The starting design was a 119-residue nanobody modelled against a YpoC-like domain-containing protein from Bacillaceae, where it sat across helices near both ends of the target chain. No experiments were involved, and all structures and binding effects were computed.

Target: MNDQSMTASDLLEEWNGMKAQLEDVFRKREQKNAKLLMEKGIALFNQFLNIANDLDVSIGKVISYDELDVKPVNLKERLEFIISRPHLYHSYRQLSELMIELQKLYVKNELIKKSSSRKS

Starting nanobody: ELQLVESGGGLVQAGGSLTVSCAASGDLFDVFYMGWSRQAPGKERELVAEIDDDGDTDYADTVKGRFTISRDNAKNTLYLQMNSLKPEDTAMYYCAAADTRGGRLSIHWGQGTQVTVSG

Predicted structure:
């Protein structure tokens, strides 16, 4: 049995499905469950960074945020805050913003890659 | 599925102006990114202008100050106003759009419209 490669679309579909769960656990103040879901969301975001930068998504880590070509502004500082405080609703809101920003950057990069493709 | 059809291309003299349009087959409500690319014969496709759902725009250095991108969600149409046209702007112009309809990311492309700048 071979594992499937995760696409940007698959990843975003998973993240969007998790957002309802995250809103619910934060509303109910289920702090342990909020932290667990946030850790999954951070992992999804790092996987998306790898996809957007044509890195191997299966590694599950980002070597250096400063060396990435495709990334949200101030990524390192923003993500370090989220990672250090995954239980905060503010961290969930910031991660959601990072996801939206990276999604827009990903599309821009795909259009740039398309511009380098041969037509025929 | 969202369909994109470009129009408004044609022949124009250097220094002139032209607007190309991209009509979408459905509403643009879930379309978070649109852009114009161009490809001249024998050249690579170049992203020239982009606009997101917040109205933020960006331009390639080669067209900055001369081209203006806009979108009209009421008419489901993307525009590229091209002023001070140069012979090197001659290209096939392509529209692209990205949405998350159905929770999945999709990128849609048009077939292109030809712009030819003479003189």
């Amino acid at each position: 049995m071979n594992d499937q490669s995760m696409t940007a679309s698959d990843l975003l579909e998973e993240w969007n499905g998790m957002k309802a769960q995250l809103e619910d656990v934060f509303r109910k103040r289920e702090q342990k469950n909020a932290k667990l879901l946030m850790e999954k969301g951070i992992a999804l975001f790092n996987q998306f960074l790898n996809i957007a930068n044509d890195l191997d998504v299966s590694i599950g880590k980002v070597i250096s945020y400063d060396e990435l070509d495709v990334k949200p502004v101030n990524l390192k500082e923003r993500l370090e805050f989220i990672i250090s405080r995954p239980h905060l609703y503010h961290s969930y809101r910031q991660l959601s913003e990072l996801m939206i920003e990276l999604q827009k950057l990903y599309v821009k990069n795909e259009l740039i890659k398309k511009s380098s493709s041969r037509k025929s | 599925e969202l369909q994109l059809v470009e129009s408004g291309g044609g022949l124009v003299q250097a220094g002139g102006s032209l607007t190309v349009s991209c009509a979408a087959s459905g509403d643009l409500f879930d379309v978070f990114y649109m852009g114009w690319s161009r490809q001249a014969p024998g050249k690579e496709r170049e992203l020239v202008a982009e606009i997101d759902d917040d109205g933020d725009t960006d331009y390639a250095d080669t067209v900055k100050g001369r081209f203006t991108i806009s979108r009209d969600n009421a008419k489901n149409t993307l525009y590229l106003q091209m002023n001070s046209l140069k012979p090197e702007d001659t290209a096939m112009y392509y529209c692209a759009a990205a949405d998350t309809r159905g929770g999945r990311l999709s990128i849609h492309w048009g077939q292109g419209t030809q712009v030819t700048v003479s003189g």

Numbering is sequential along each chain and follows no antibody scheme. On the target's C-terminal helix, Val107 and Leu111 were covered by nanobody residues Phe32, Tyr33, Ala96, Ala98, Ile107 and Trp109, while acidic side chains in CDR2 formed salt bridges with target Lys104 and Lys108. CDR3 also reached the N-terminal helix through Arg104 and Leu105.

The first mutant changed Asp53 to Asn and Leu105 to Val. Asp53 had formed a salt bridge with target Lys104, and Leu105 had rested against target Ser9, Leu12, Tyr106 and Val107. The pair was predicted to destabilize the complex, and no reliable binding mode emerged. Either the lost charge or the shorter hydrophobic side chain could have been responsible.

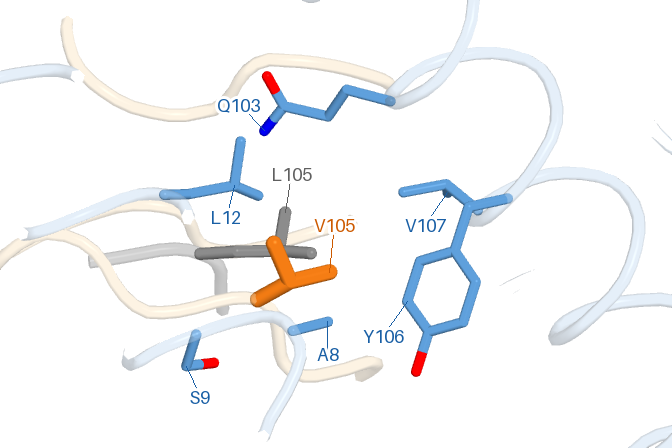
Leu105 to Val near target Ser9, Leu12, Tyr106 and Val107, with the old side chain gray, the new one orange and target residues blue. Each close-up shows one of several predicted models, with close polar atoms joined by dashes; only those that persist from model to model count as bonds in the text.

The next mutant combined Phe32 to Ile with Thr100 to Asn. The Phe32 ring had lain across target Gln103, Lys104 and Val107, whereas Thr100 only grazed Gln103. This was a far poorer predicted binder than the starting design and could not be placed with confidence. Branched isoleucine may cover the helix less well than a flat ring, although Asn100 may also have contributed.

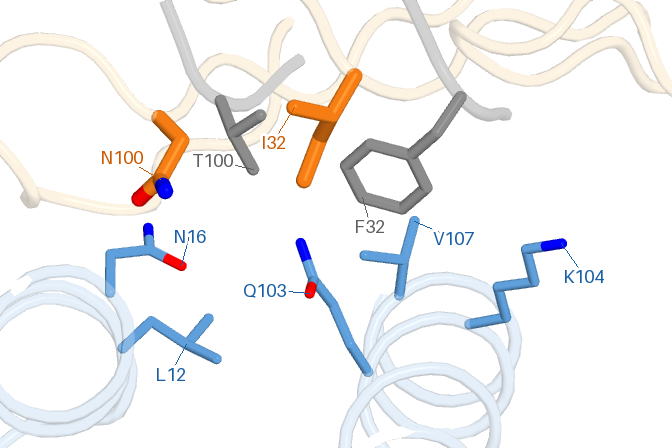
Phe32 to Ile and Thr100 to Asn, with target Asn16, Gln103, Lys104 and Val107.

Arg104 to Lys and Leu105 to Phe altered neighbors in CDR3. The arginine had paired with target Asp10 and Glu13, and the leucine had contacted both helices. The modelled interaction became weaker, leaving the new contacts uncertain. Because lysine preserves the charge, a poor fit of the larger ring was a plausible but unproven cause.

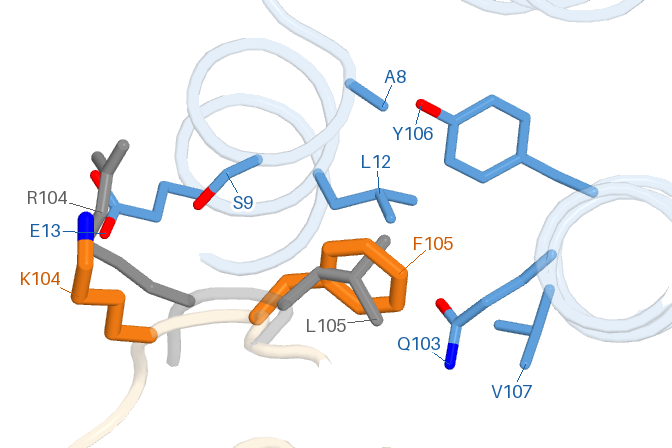
Arg104 to Lys and Leu105 to Phe, with target Ser9, Leu12, Glu13, Tyr106 and Val107.

Phe32 to Gln and Glu50 to Gln replaced the ring over target Gln103, Lys104 and Val107 and a carboxylate paired with target Lys108. The result was a poorer predicted binder with no well-defined position on the target. Reduced hydrophobic contact and the loss of a salt bridge were both likely costs.

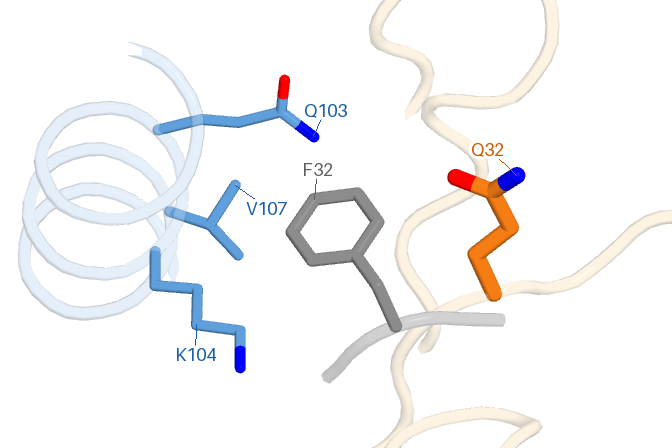
Phe32 to Gln beside target Gln103, Lys104 and Val107.

Still working from the starting sequence, the next mutant changed Tyr33 to Leu and Arg104 to Gly. Tyr33 had covered target Val107 and Leu111, and Arg104 had formed salt bridges with target Asp10 and Glu13. These mutations were predicted to stabilize the complex, giving a new best design so far. Leu33 kept the Val107 contact, Gly104 only brushed target Ser9 and Glu13, and Ala96 lost its packing against target Leu111. However, nanobody Gly103 gained a backbone hydrogen bond to target Asn16. A more flexible loop may have settled closer to the helix, though the effect of Leu33 could not be separated.

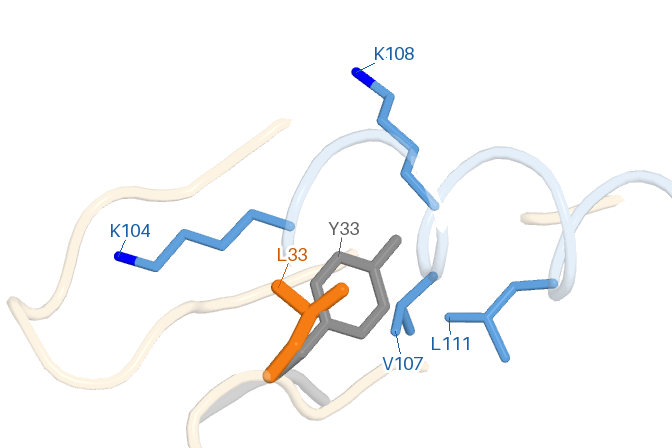
Tyr33 to Leu among target Lys104, Val107, Lys108 and Leu111.

On this new background, Ala98 to Val enlarged a residue lying against target Val107. The modelled interaction became much weaker, and no dependable pose was found. The space beside Val107 probably had little room for more than a methyl group.

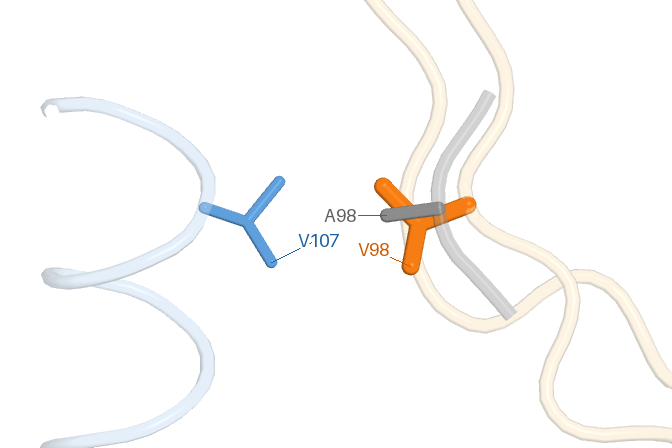
Ala98 to Val next to target Val107.

Gly103 to Asn was then paired with Leu105 to Trp. The glycine backbone had hydrogen-bonded to target Glu13 and Asn16, while the leucine sat among target Ser9, Leu12, Tyr106 and Val107. A large destabilization was predicted, with the binding geometry unresolved. Both mutations added bulk where CDR3 lay close to the target, suggesting crowding.

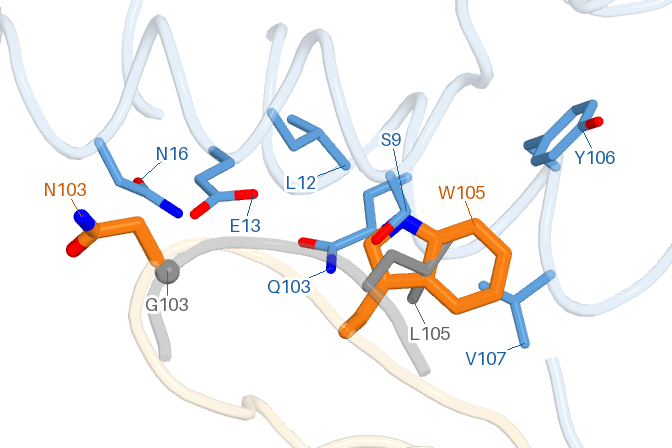
Gly103 to Asn and Leu105 to Trp, with target Leu12, Glu13, Asn16, Tyr106 and Val107.

Another mutant combined Phe32 to Lys, Glu50 to Gln and Gly103 to Leu. On the target, the original residues had engaged the patch around Val107, the charge of Lys108, and Glu13 and Asn16, respectively. It was a much poorer predicted binder, and its contacts could not be assigned reliably. Placing a positive charge near target Lys104 may have compounded the loss of the ring, the carboxylate and the glycine.

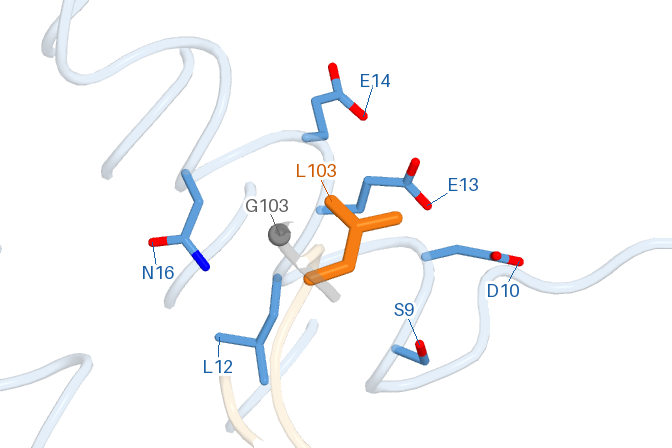
Gly103 to Leu, with the mutant laid onto the earlier design's pose near target Leu12, Glu13 and Asn16.

Gly102 to Gln added a side chain at a position in only glancing contact with target Glu13. The modelled interaction grew stronger, and this became the best design so far. Gln102 still barely reached Glu13, but nanobody Ala96 regained its contact with target Leu111. The benefit may therefore have been indirect, through the shape of CDR3.

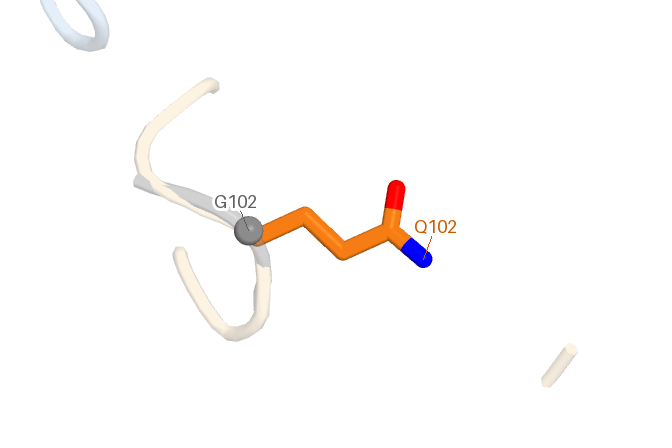
Gly102 to Gln, with no target residue close enough to be drawn.

Leu28 to Thr changed a CDR1 residue that had no persistent contact with the target. The mutation was predicted to destabilize the complex and was not kept. Thr28 also stayed out of the interface, yet Asp52 lost its packing against target Lys104, as did Ala96 against target Leu111. Leucine may have helped support the binding loops.

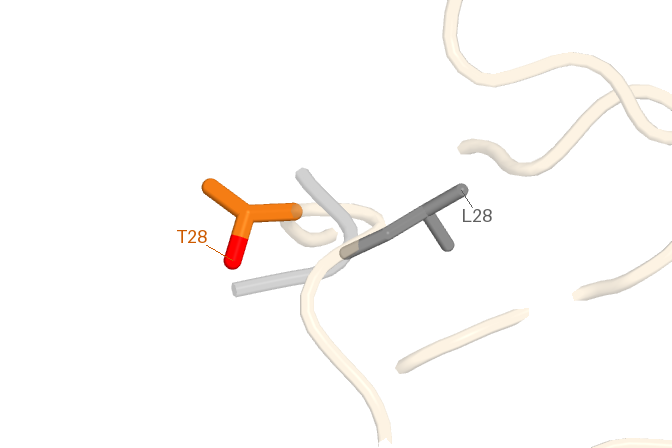
Leu28 to Thr, with the old nanobody laid onto the new pose and no target residue near enough to draw.

Leu33 to Met, Glu50 to Tyr and Ala96 to Leu replaced residues that had touched target Val107, Lys108 and Leu111, respectively. Relative to the best design so far, the modelled interaction weakened. Each new residue kept that neighbor, and Tyr50 and Ile107 gained packing against target Leu111. However, the nanobody shifted, the salt bridge from position 50 disappeared, and Gly103 lost its hydrogen bond to target Asn16. The added packing apparently did not make up for these polar contacts.

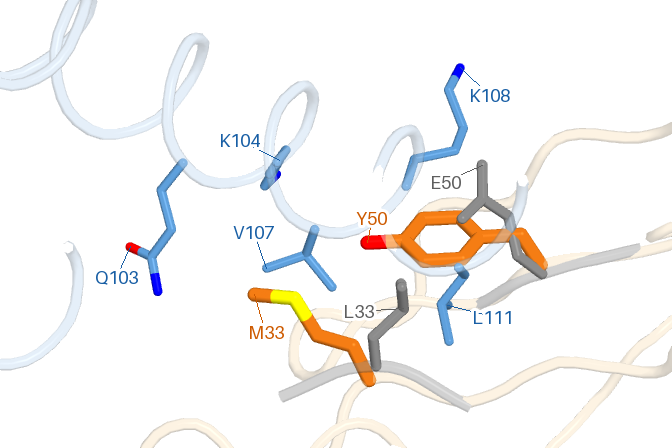
Leu33 to Met and Glu50 to Tyr near target Val107, Lys108 and Leu111, with the old nanobody laid onto the new pose.

Ala98 to Met was tested with Ile107 to Leu. Ala98 had abutted target Val107, while the isoleucine lightly touched target Val107, Glu110 and Leu111. Together they were predicted to destabilize the complex greatly, and no convincing pose remained. Crowding at position 98 would agree with the earlier valine result, although Leu107 may have played a part.

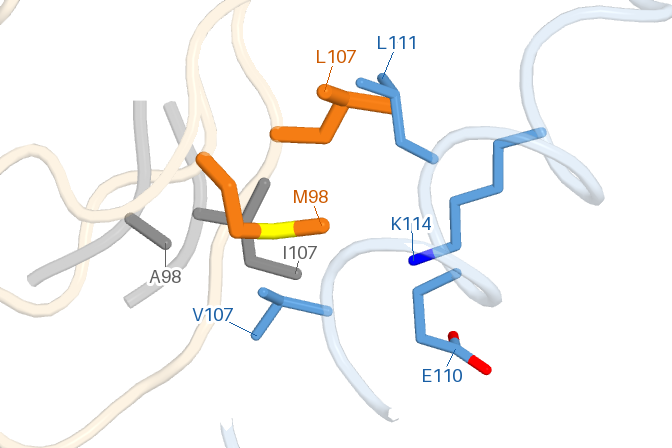
Ala98 to Met and Ile107 to Leu, with target Val107, Glu110, Leu111 and Lys114.

Thr100 to Tyr put an aromatic ring where threonine had skimmed target Asn16 and Gln103. This mutation alone produced a far poorer predicted binder of uncertain orientation. Such light contacts did not explain so large an effect. Since the mutant containing the smaller Asn100 also fared badly, threonine may have mattered for loop shape.

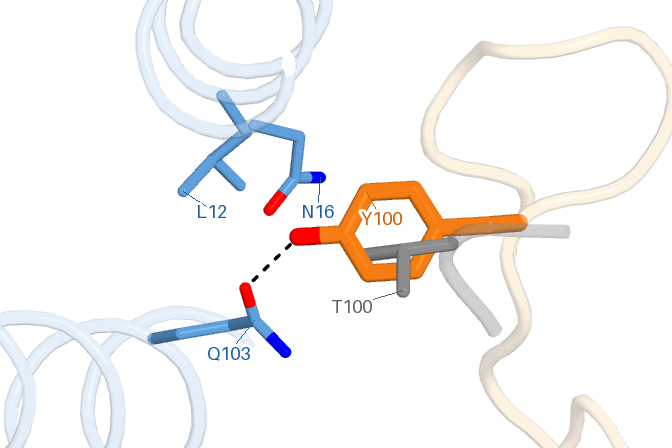
Thr100 to Tyr near target Leu12, Asn16 and Gln103.

Glu50 to Tyr was next combined with Gly103 to Arg and Gly104 to Thr. Glu50 had paired with target Lys108, Gly103 had hydrogen-bonded to target Glu13 and Asn16, and Gly104 had grazed target Ser9 and Glu13. The modelled interaction was weaker. Tyr50 lay against target Lys108 and Leu111 without a salt bridge, while Arg103 and Thr104 made only light contacts. Leu33 and Leu105 gained some packing, but Phe32 lost its hold on target Gln103, Lys104 and Val107. That loss, with the missing salt bridge and backbone hydrogen bonds, probably outweighed the gains.

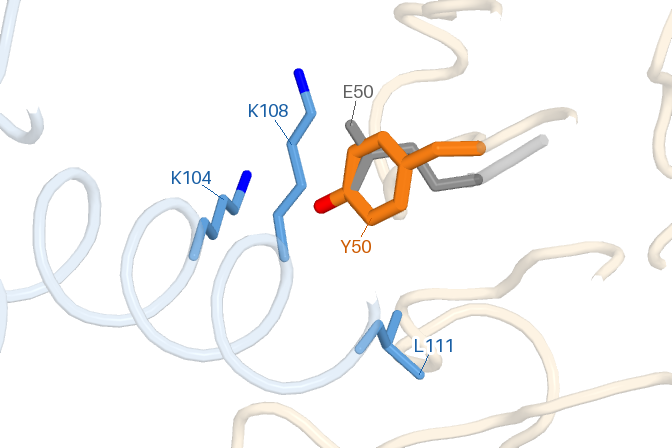
Glu50 to Tyr beside target Lys104, Lys108 and Leu111.

Gly103 to Leu was then made alone, replacing the residue whose backbone bonded to target Glu13 and Asn16. It was predicted to destabilize the complex severely, and the nanobody had no trustworthy placement. Every mutant lacking this glycine had fared worse, suggesting that its small size or backbone freedom let the loop meet the helix.

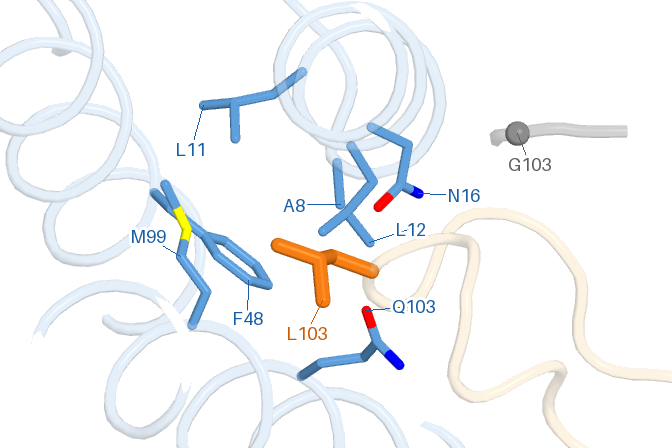
Gly103 to Leu, with the mutant laid onto the earlier design's pose near target Leu12, Asn16, Met99 and Gln103.

Phe29 to Ser, Thr57 to Ile and Arg101 to Pro changed a residue in each CDR, none in lasting contact with the target. This mutant was a better predicted binder, and all three mutations were kept. The new residues also stayed off the target, but framework Ser37 gained a hydrogen bond to the backbone of target Leu111. Proline may have stiffened CDR3 in a favorable shape, although no single mutation could be credited.

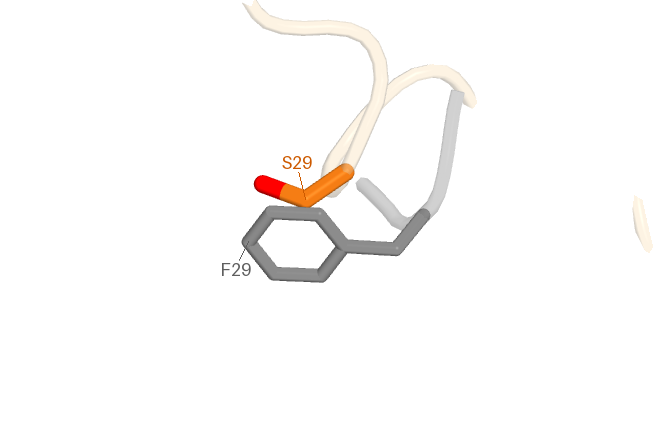
Phe29 to Ser, with no target residue close enough to be shown.

That mutant was the best design overall, carrying Phe29 to Ser, Tyr33 to Leu, Thr57 to Ile, Arg101 to Pro, Gly102 to Gln and Arg104 to Gly. It was a far better predicted binder than the starting nanobody, with an interface modelled at moderate confidence.

Final nanobody: ELQLVESGGGLVQAGGSLTVSCAASGDLSDVFLMGWSRQAPGKERELVAEIDDDGDIDYADTVKGRFTISRDNAKNTLYLQMNSLKPEDTAMYYCAAADTPQGGLSIHWGQGTQVTVSG

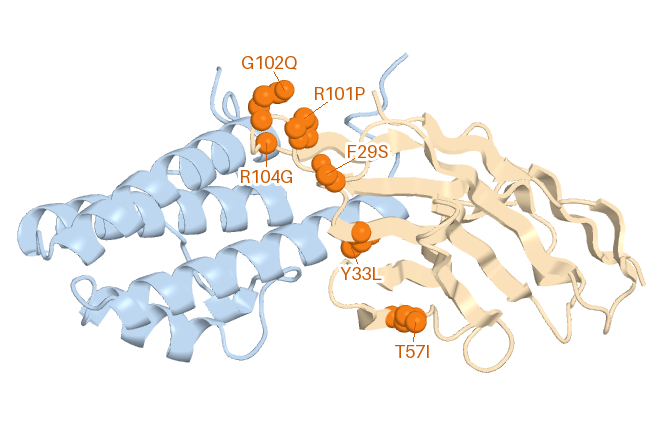
The whole final complex, with the target pale blue, the nanobody pale orange and side chains that differ from the start as orange spheres.

Overall, the predictions favored a binder that covers target Val107 and Leu111 with closely fitted hydrophobic side chains: an aromatic ring at 32, leucine at 33 and 105, small alanines at 96 and 98, and Ile107 and Trp109 alongside. They also favored acidic partners for the target's lysines, with Glu50 facing Lys108 and Asp52, Asp53 and Asp54 facing Lys104, and a glycine at 103 whose backbone bonds to target Glu13 and Asn16. Single mutations supported keeping nanobody Leu28, Ala98, Thr100 and Gly103, whereas the case for Phe32, Glu50, Asp53 and Leu105 rested on combined mutations. The predictions argued against adding bulk at 98 or 103, reshaping Phe32 or Leu105, and neutralizing the CDR2 acids. Predicted gains came mostly with changes at or beyond the edge of the interface that left these central residues in place.